# A nanobody against a bacterial LprI-like domain

A helical glutamate stands out in this site, a negative charge beside a patch of tyrosine, isoleucine and leucine. It belongs to our target, a bacterial lysozyme inhibitor LprI-like N-terminal domain-containing protein. Every structure and binding effect described here is computed, and none is measured.

Target sequence: MKCYPALLLLLATTAAQAGDDCNEPTTQAAMNICAMQDYARADAALNAAYKKLVSTLDKAQLGRLKTAQRAWIGFRDAQCDYEAGAYEGGSIAPLIHSGCLSTLTEQRTKALTALLDMP

Starting nanobody: QVQLVESGGGLVQPRGSLRLSCAASGFTDSIRVQSWYRQAPGKEREMVSTIDNKYGAKNYSDSVKGRFTISRDNAKNTVYLHMNSLKPEDTAVYYCNAMGIFSNPWGQGTQVTVSS

Here is the predicted structure of the unmutated complex.
Amino acid sequence: MKCYPALLLLLATTAAQAGDDCNEPTTQAAMNICAMQDYARADAALNAAYKKLVSTLDKAQLGRLKTAQRAWIGFRDAQCDYEAGAYEGGSIAPLIHSGCLSTLTEQRTKALTALLDMP
Amino acid sequence: QVQLVESGGGLVQPRGSLRLSCAASGFTDSIRVQSWYRQAPGKEREMVSTIDNKYGAKNYSDSVKGRFTISRDNAKNTVYLHMNSLKPEDTAVYYCNAMGIFSNPWGQGTQVTVSS
Repeated sequence: MKCYPALLLLLATTAAQAGDDCNEPTTQAAMNICAMQDYARADAALNAAYKKLVSTLDKAQLGRLKTAQRAWIGFRDAQCDYEAGAYEGGSIAPLIHSGCLSTLTEQRTKALTALLDMP
Repeated sequence: QVQLVESGGGLVQPRGSLRLSCAASGFTDSIRVQSWYRQAPGKEREMVSTIDNKYGAKNYSDSVKGRFTISRDNAKNTVYLHMNSLKPEDTAVYYCNAMGIFSNPWGQGTQVTVSS
């Protein structure tokens, strides 16, 4: 599991300043910050699901899961770069990028959680 | 999986107004961004406007800023393009598009013709 969240969370201390009610952000800058916070929460949930699944595996299956997770991270990053690239140069692009990361990460979390139900 | 159907196109006089609709059906929960594009005869398809489904962030091409407004009705899964101050150069087929994780569907298009 790649761990970006600690560094990103430390930098997010400035996010509280810019129109920061994420129930109803009113500026593009605030929306971009809120989307980053959405991703940080999704990433934390993924890491929790991953750790739980890891705790159930023998060494061989752990190796396979790590390989699958690395491939998924590569896919996530490439897909979201592509999606945000359609808006390159626009102030909405960071929002599109963070939203893509959040959605893919939430779906990966659901997939890992479903594997916990397998015999 | 996601189907998009545009409606509301037609013939309109210059400086007139028109509202386009894009109704989405199917597995719409995965859609994060919805957009309007247009294609005039002999030209490439170009972005007109985009809306983010979570925060309602909106983007417009320079050629339509101040004249067009995008909006979304979540209850109806429908995105609108409110077009005001129409010009002959707005004449095109207008397409809606949705961006999701594994799906990027396009509608079939609706013709807008601004008479000159």

Numbering runs sequentially along each chain, without an antibody scheme. Mutations are always in the nanobody, and each candidate is built on and compared with the baseline, the best design so far.

## R32H and D52F

In CDR1, R32 forms a salt bridge with target E83 and rests against target G99, C100 and T103. In CDR2, D52 meets target L95. The candidate underperforms badly in silico, with no reliable pose. Losing the charge pair or crowding position 52 could be responsible.

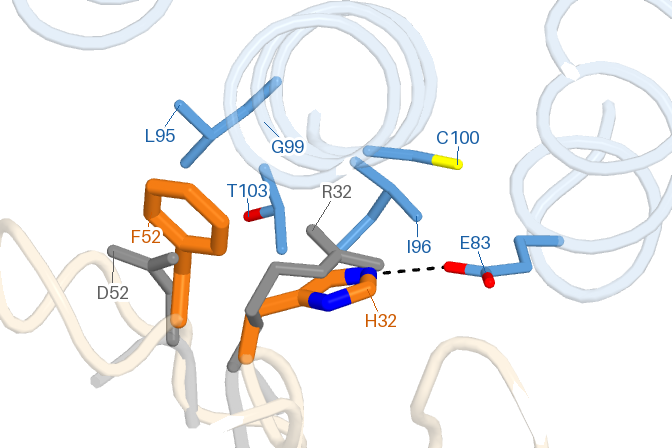
R32H and D52F, with old side chains gray, new ones orange and target residues, including E83 and L95, blue. Only one of the repeated predictions is pictured each time, with dashes for its possible hydrogen bonds; the description keeps to bonds found in a majority of the models.

## R32T, D52L and Y55I

R32 and D52 change again, now with CDR2 residue Y55, which lies against target P25, M31, C34 and A35 and hydrogen-bonds to target D38. Predicted binding is weaker, and the pose is uncertain. Threonine lacks arginine's charge and isoleucine lacks tyrosine's ring and hydroxyl, so either may contribute.

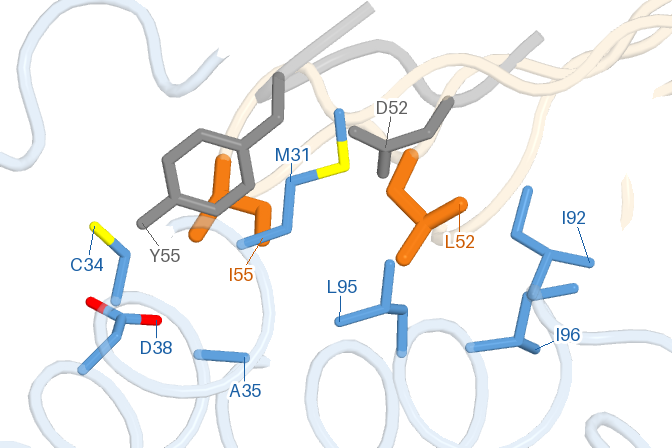
Y55I and D52L near target M31, D38 and L95.

## R32Y and I101N

R32 pairs with target E83, while I101 in CDR3 touches target T103 and L104. By the model, this candidate is far less likely to bind. It has no dependable placement, perhaps because it gives up both a salt bridge and nonpolar contact.

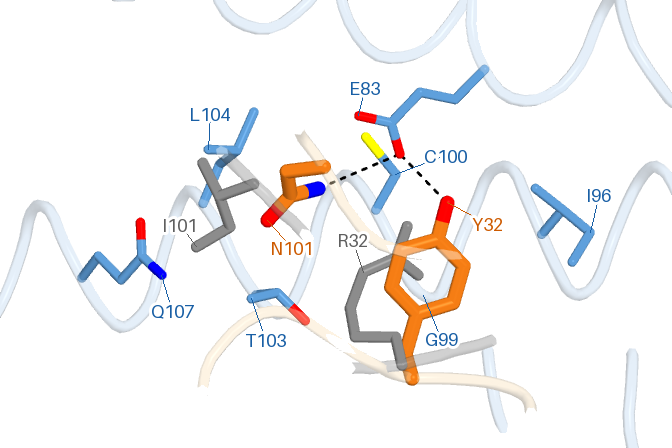
R32Y and I101N with target E83, T103 and L104.

## T50R, Y55E and K58N

Within CDR2, T50 contacts target Y87, Y55 bonds to target D38, and K58 grazes target Q28. Predicted binding is much weaker, with no clear pose. Glutamate could repel target D38, and arginine may be too long for position 50.

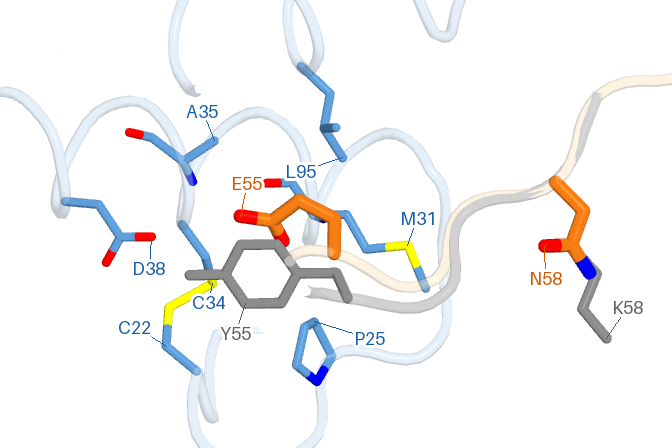
Y55E and K58N laid onto the baseline pose, near target M31 and D38.

## T50I and F102S

T50 sits against target Y87, and F102 in CDR3 against target F75. The candidate performs about the same in silico, so the baseline stays. I50 still meets target Y87, while S102 has no lasting partner, suggesting that the aromatic contact at 102 is dispensable.

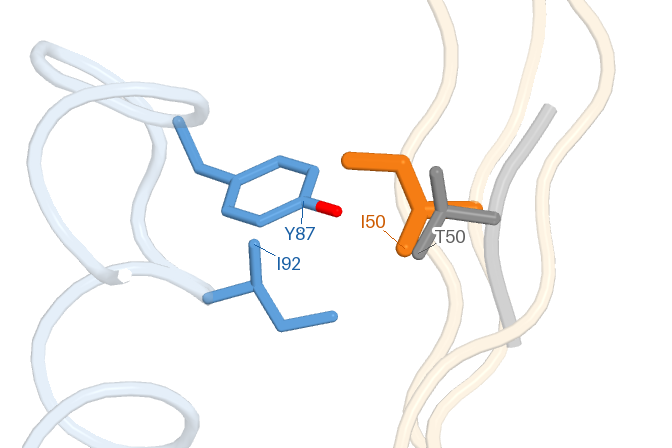
T50I beside target Y87 and I92.

## V33I

V33 in CDR1 leans on target I96. This single mutation outperforms the baseline in silico and is carried forward. I33 touches the same residue, and its extra carbon probably fills the hydrophobic junction more snugly.

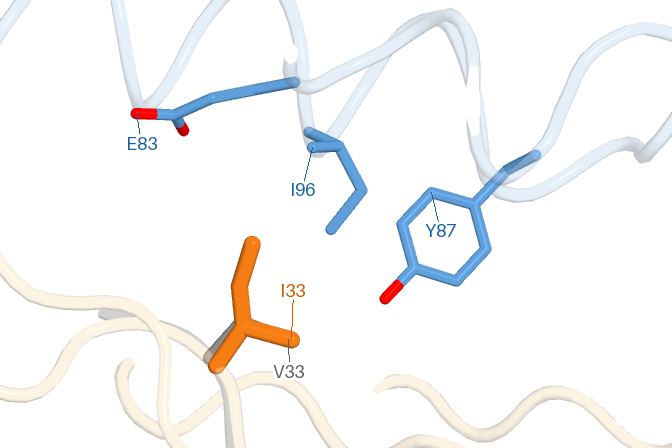
V33I with target E83, Y87 and I96.

## S35K and M99R

S35 in CDR1 brushes target Y87, and M99 in CDR3 lies along target E83. The model finds binding far less likely and cannot settle on a pose. Two added charges may be hard to accommodate together, though their effects are not separated here.

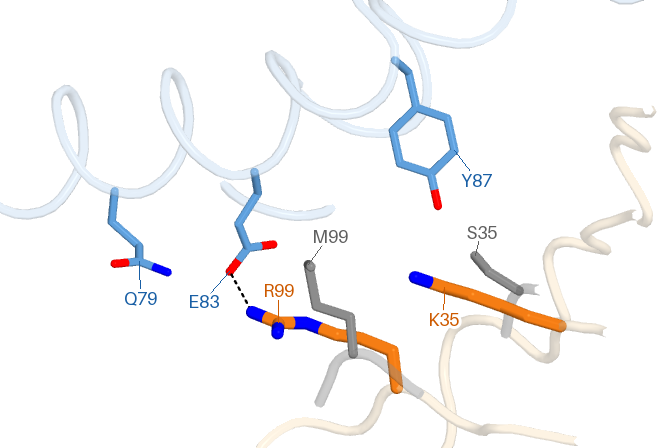
M99R and S35K near target Q79, E83 and Y87.

## R32M and Y55F

R32 supplies the salt bridge to target E83, and Y55 the hydrogen bond to target D38. Predicted binding becomes much weaker, and no trustworthy pose emerges. Both replacements keep much of the original bulk but drop the polar group, suggesting that at least one of those groups matters.

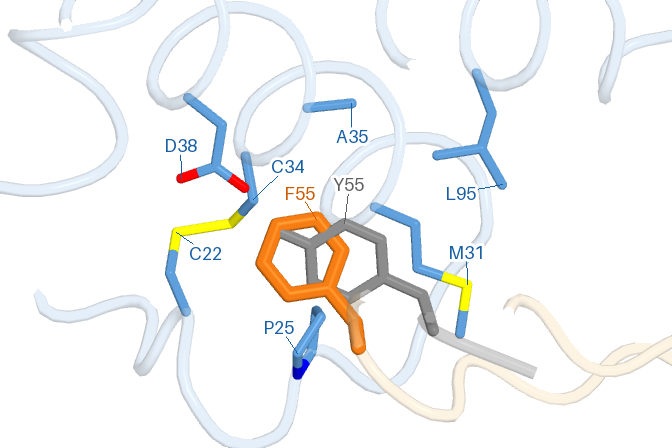
Y55F among target P25, M31, C34 and D38.

## D52K

D52 rests on target L95. With this mutation alone, the candidate underperforms severely in silico. Its pose is unresolved, but a long, positively charged side chain probably fits poorly beside the target's leucine.

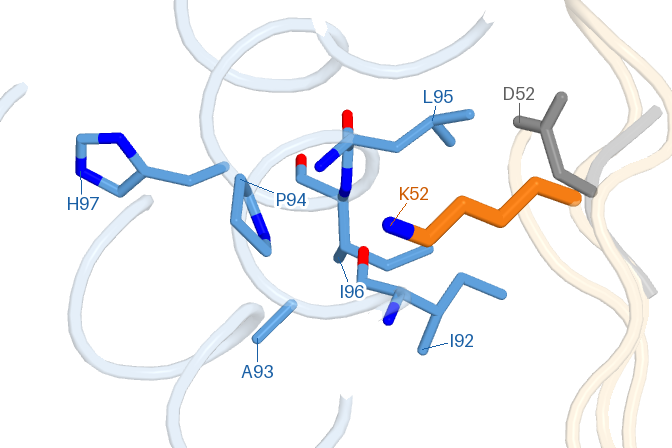
D52K laid onto the baseline pose, near target I92, L95 and I96.

## D52V and N104F

D52 faces target L95, whereas N104 in CDR3 has no consistent target contact. Predicted binding is stronger, and both mutations join I33 in the baseline. V52 keeps the contact with target L95, F104 finds no stable partner, and nanobody Y55 loses a contact it had acquired with that leucine. Placing a compact nonpolar residue against leucine is a plausible gain, although N104F may contribute.

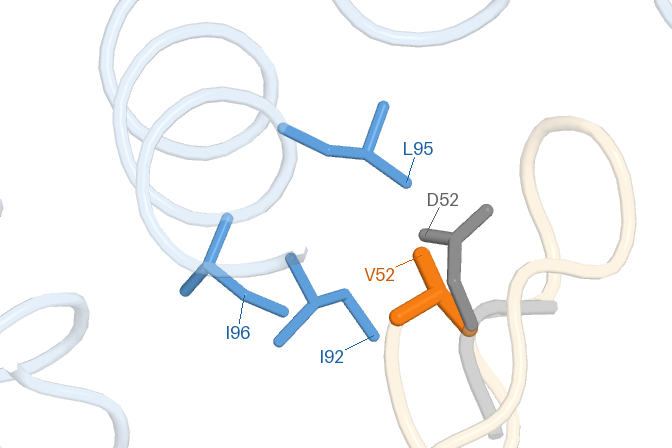
D52V beside target I92, L95 and I96.

## S35Y, V52M and Y55F

S35 skims target Y87, V52 meets target L95, and Y55 bonds to target D38. This combination is much less likely to bind, by the model, and lacks a reliable pose. Added bulk at 35 or 52, or the missing hydroxyl at 55, could explain it.

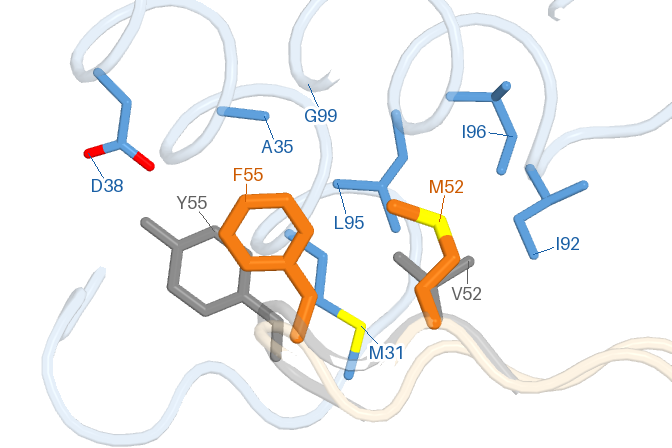
Y55F and V52M laid onto the baseline pose, near target D38 and L95.

## S35K, I101L and F102Y

S35 lightly touches target Y87, I101 now contacts target T103 and Q107, and F102 meets target F75. In silico the candidate outperforms the baseline, and all three mutations are kept.

K35 still only grazes target Y87, L101 retains target Q107, and Y102 makes no persistent contact. Nanobody N59 gains contact with target Y87, so a small shift in seating may help, but no single mutation can take the credit. Lysine at 35 is evidently tolerated in this setting.

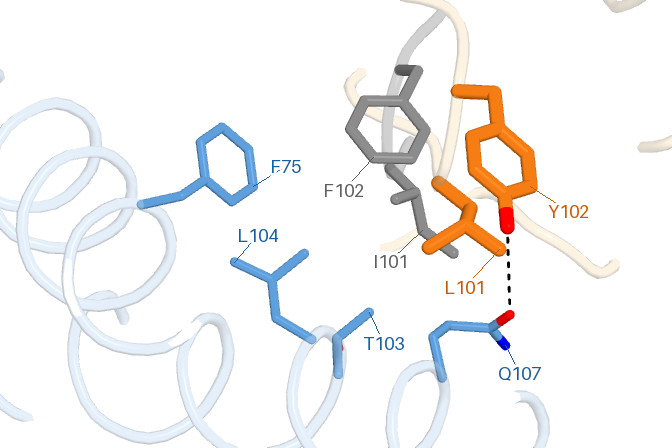
I101L and F102Y with target F75, T103 and Q107.

## S30E and M99R

S30 in CDR1 has no regular target partner, while M99 lies against target E83. Predicted binding is weaker. Neither E30 nor R99 holds a contact, so losing methionine's fit is a likely cost.

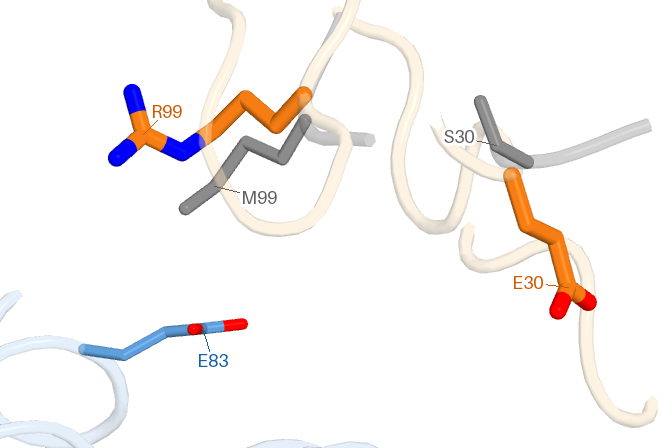
M99R and S30E with target E83.

## D29G, K58T and M99R

D29 in CDR1 makes no sustained contact, K58 brushes target Q28 and I92, and M99 meets target E83. The candidate underperforms in silico. G29 remains unengaged, T58 grazes only target I92, and R99 scarcely reaches target E83.

Nanobody K35 gains a hydrogen bond to target Y87 and L101 reaches target L104, but framework M47 leaves target Y87. The gains apparently fail to offset the losses.

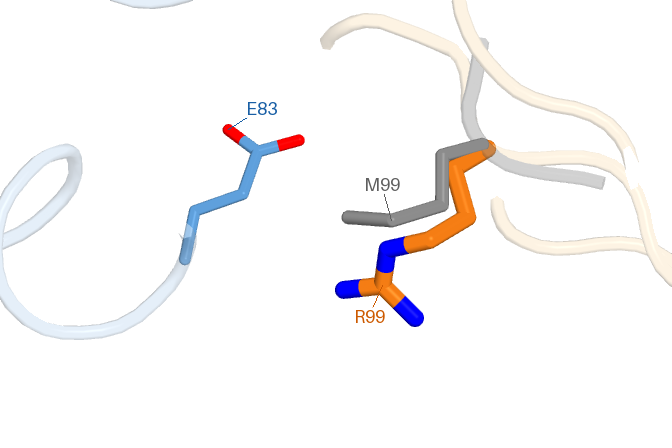
M99R beside target E83.

## M99R and G100A

M99 rests along target E83, and its CDR3 neighbour G100 has no stable contact. By the model, binding is less likely. R99 does form a salt bridge with target E83, while A100 stays unengaged and nanobody M47 again loses target Y87. The new charge pair may not repay the cost of shedding water and disturbing nearby packing.

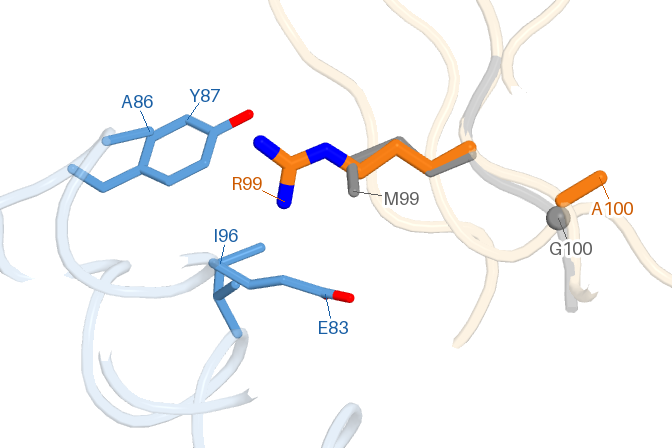
M99R and G100A near target E83, A86 and Y87.

## S30E and Q34V

Neither S30 nor Q34, both in CDR1, holds a target contact. Predicted binding is essentially unchanged, and the baseline stands. The replacements also stay off the target. Elsewhere, nanobody V52 picks up target I96 and nanobody K54 reaches target L95 and G99, with no evident benefit.

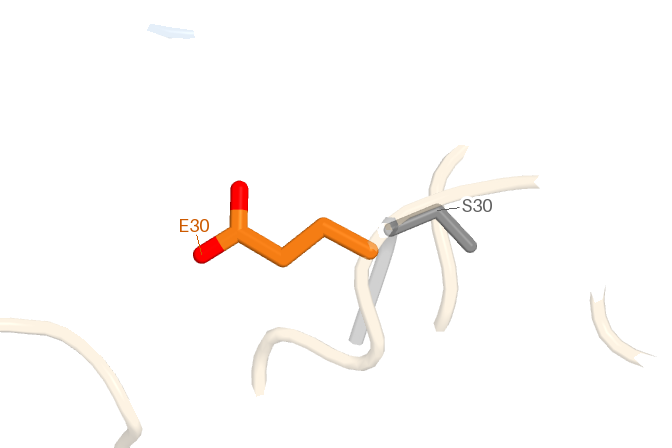
S30E, with no target residue close enough to draw.

## K58R and L101K

K58 skims target Q28 and I92, and L101 leans on target Q107. The candidate roughly ties the baseline in silico and is not adopted. R58 keeps the same light contacts, while K101 makes a backbone hydrogen bond with target Q107. These positions may be exposed enough to accept long, charged side chains.

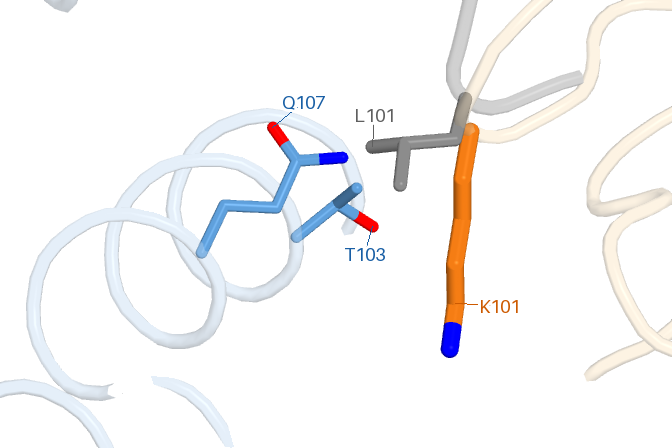
L101K beside target T103 and Q107.

## K58T, M99R and G100A

K58 grazes target Q28 and I92, M99 contacts target E83, and G100 has no firm partner. Predicted binding is far weaker. T58 brushes only target I92, R99 forms a salt bridge with target E83, A100 stays unengaged, and nanobody M47 loses target Y87. The drop exceeds that for M99R and G100A alone, so K58T seems to add a cost here, which its faint contacts hardly explain.

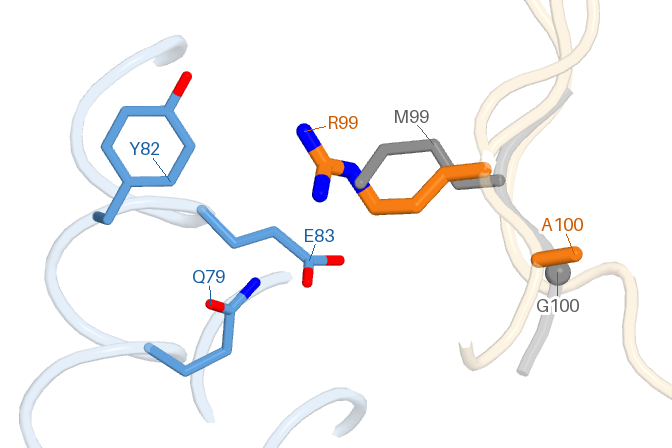
M99R and G100A with target Q79, Y82 and E83.

## R32L, T50S and N59D

R32 pairs with target E83, T50 both contacts and hydrogen-bonds to target Y87, and N59 in CDR2 touches target Y87 and I92. The candidate underperforms by a wide margin in silico, without a credible pose. Leucine cannot keep the salt bridge, serine offers less surface, and aspartate brings charge to a nonpolar patch, so any of them could hurt.

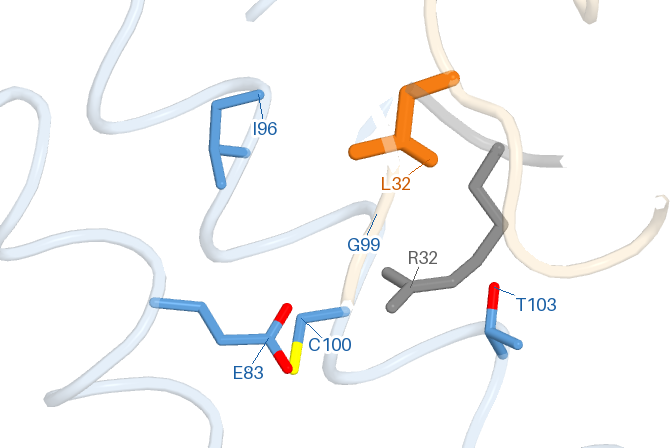
R32L near target E83, I96 and T103.

## The resulting design

The best design overall is the candidate that adds S35K, I101L and F102Y to V33I, D52V and N104F. Its predicted binding is far stronger than that of the starting nanobody, and its modelled interface is moderately confident.

Final sequence: QVQLVESGGGLVQPRGSLRLSCAASGFTDSIRIQKWYRQAPGKEREMVSTIVNKYGAKNYSDSVKGRFTISRDNAKNTVYLHMNSLKPEDTAVYYCNAMGLYSFPWGQGTQVTVSS

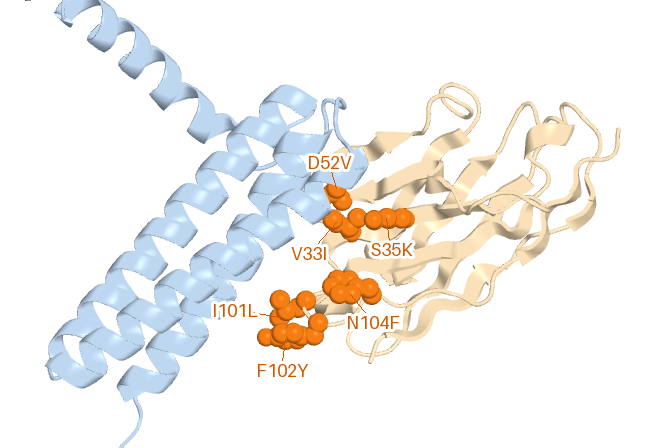
The final complex, with the target pale blue, the nanobody pale orange and side chains that differ from the start as orange spheres.

## What this target wants

The predictions favor keeping nanobody R32 paired with target E83, and Y55 against the target's M31 region with its hydrogen bond to D38. Every candidate that replaces either underperforms in silico, although each also carries other mutations.

On the hydrophobic patch, they favor modest aliphatic side chains: isoleucine at 33 against target I96 and, less certainly, valine at 52 against target L95. Nanobody M47, T50 and N59 gather around target Y87, while A57 and N59 cover target I92. In CDR3, methionine suits position 99 beside target E83, and leucine at 101 meets target Q107, though 101 and 102 appear more tolerant of change.

The predictions argue against lysine at 52 and against arginine at 99. The latter appears only in combinations, but always with weaker predicted binding, even when it forms a salt bridge with the target's glutamate.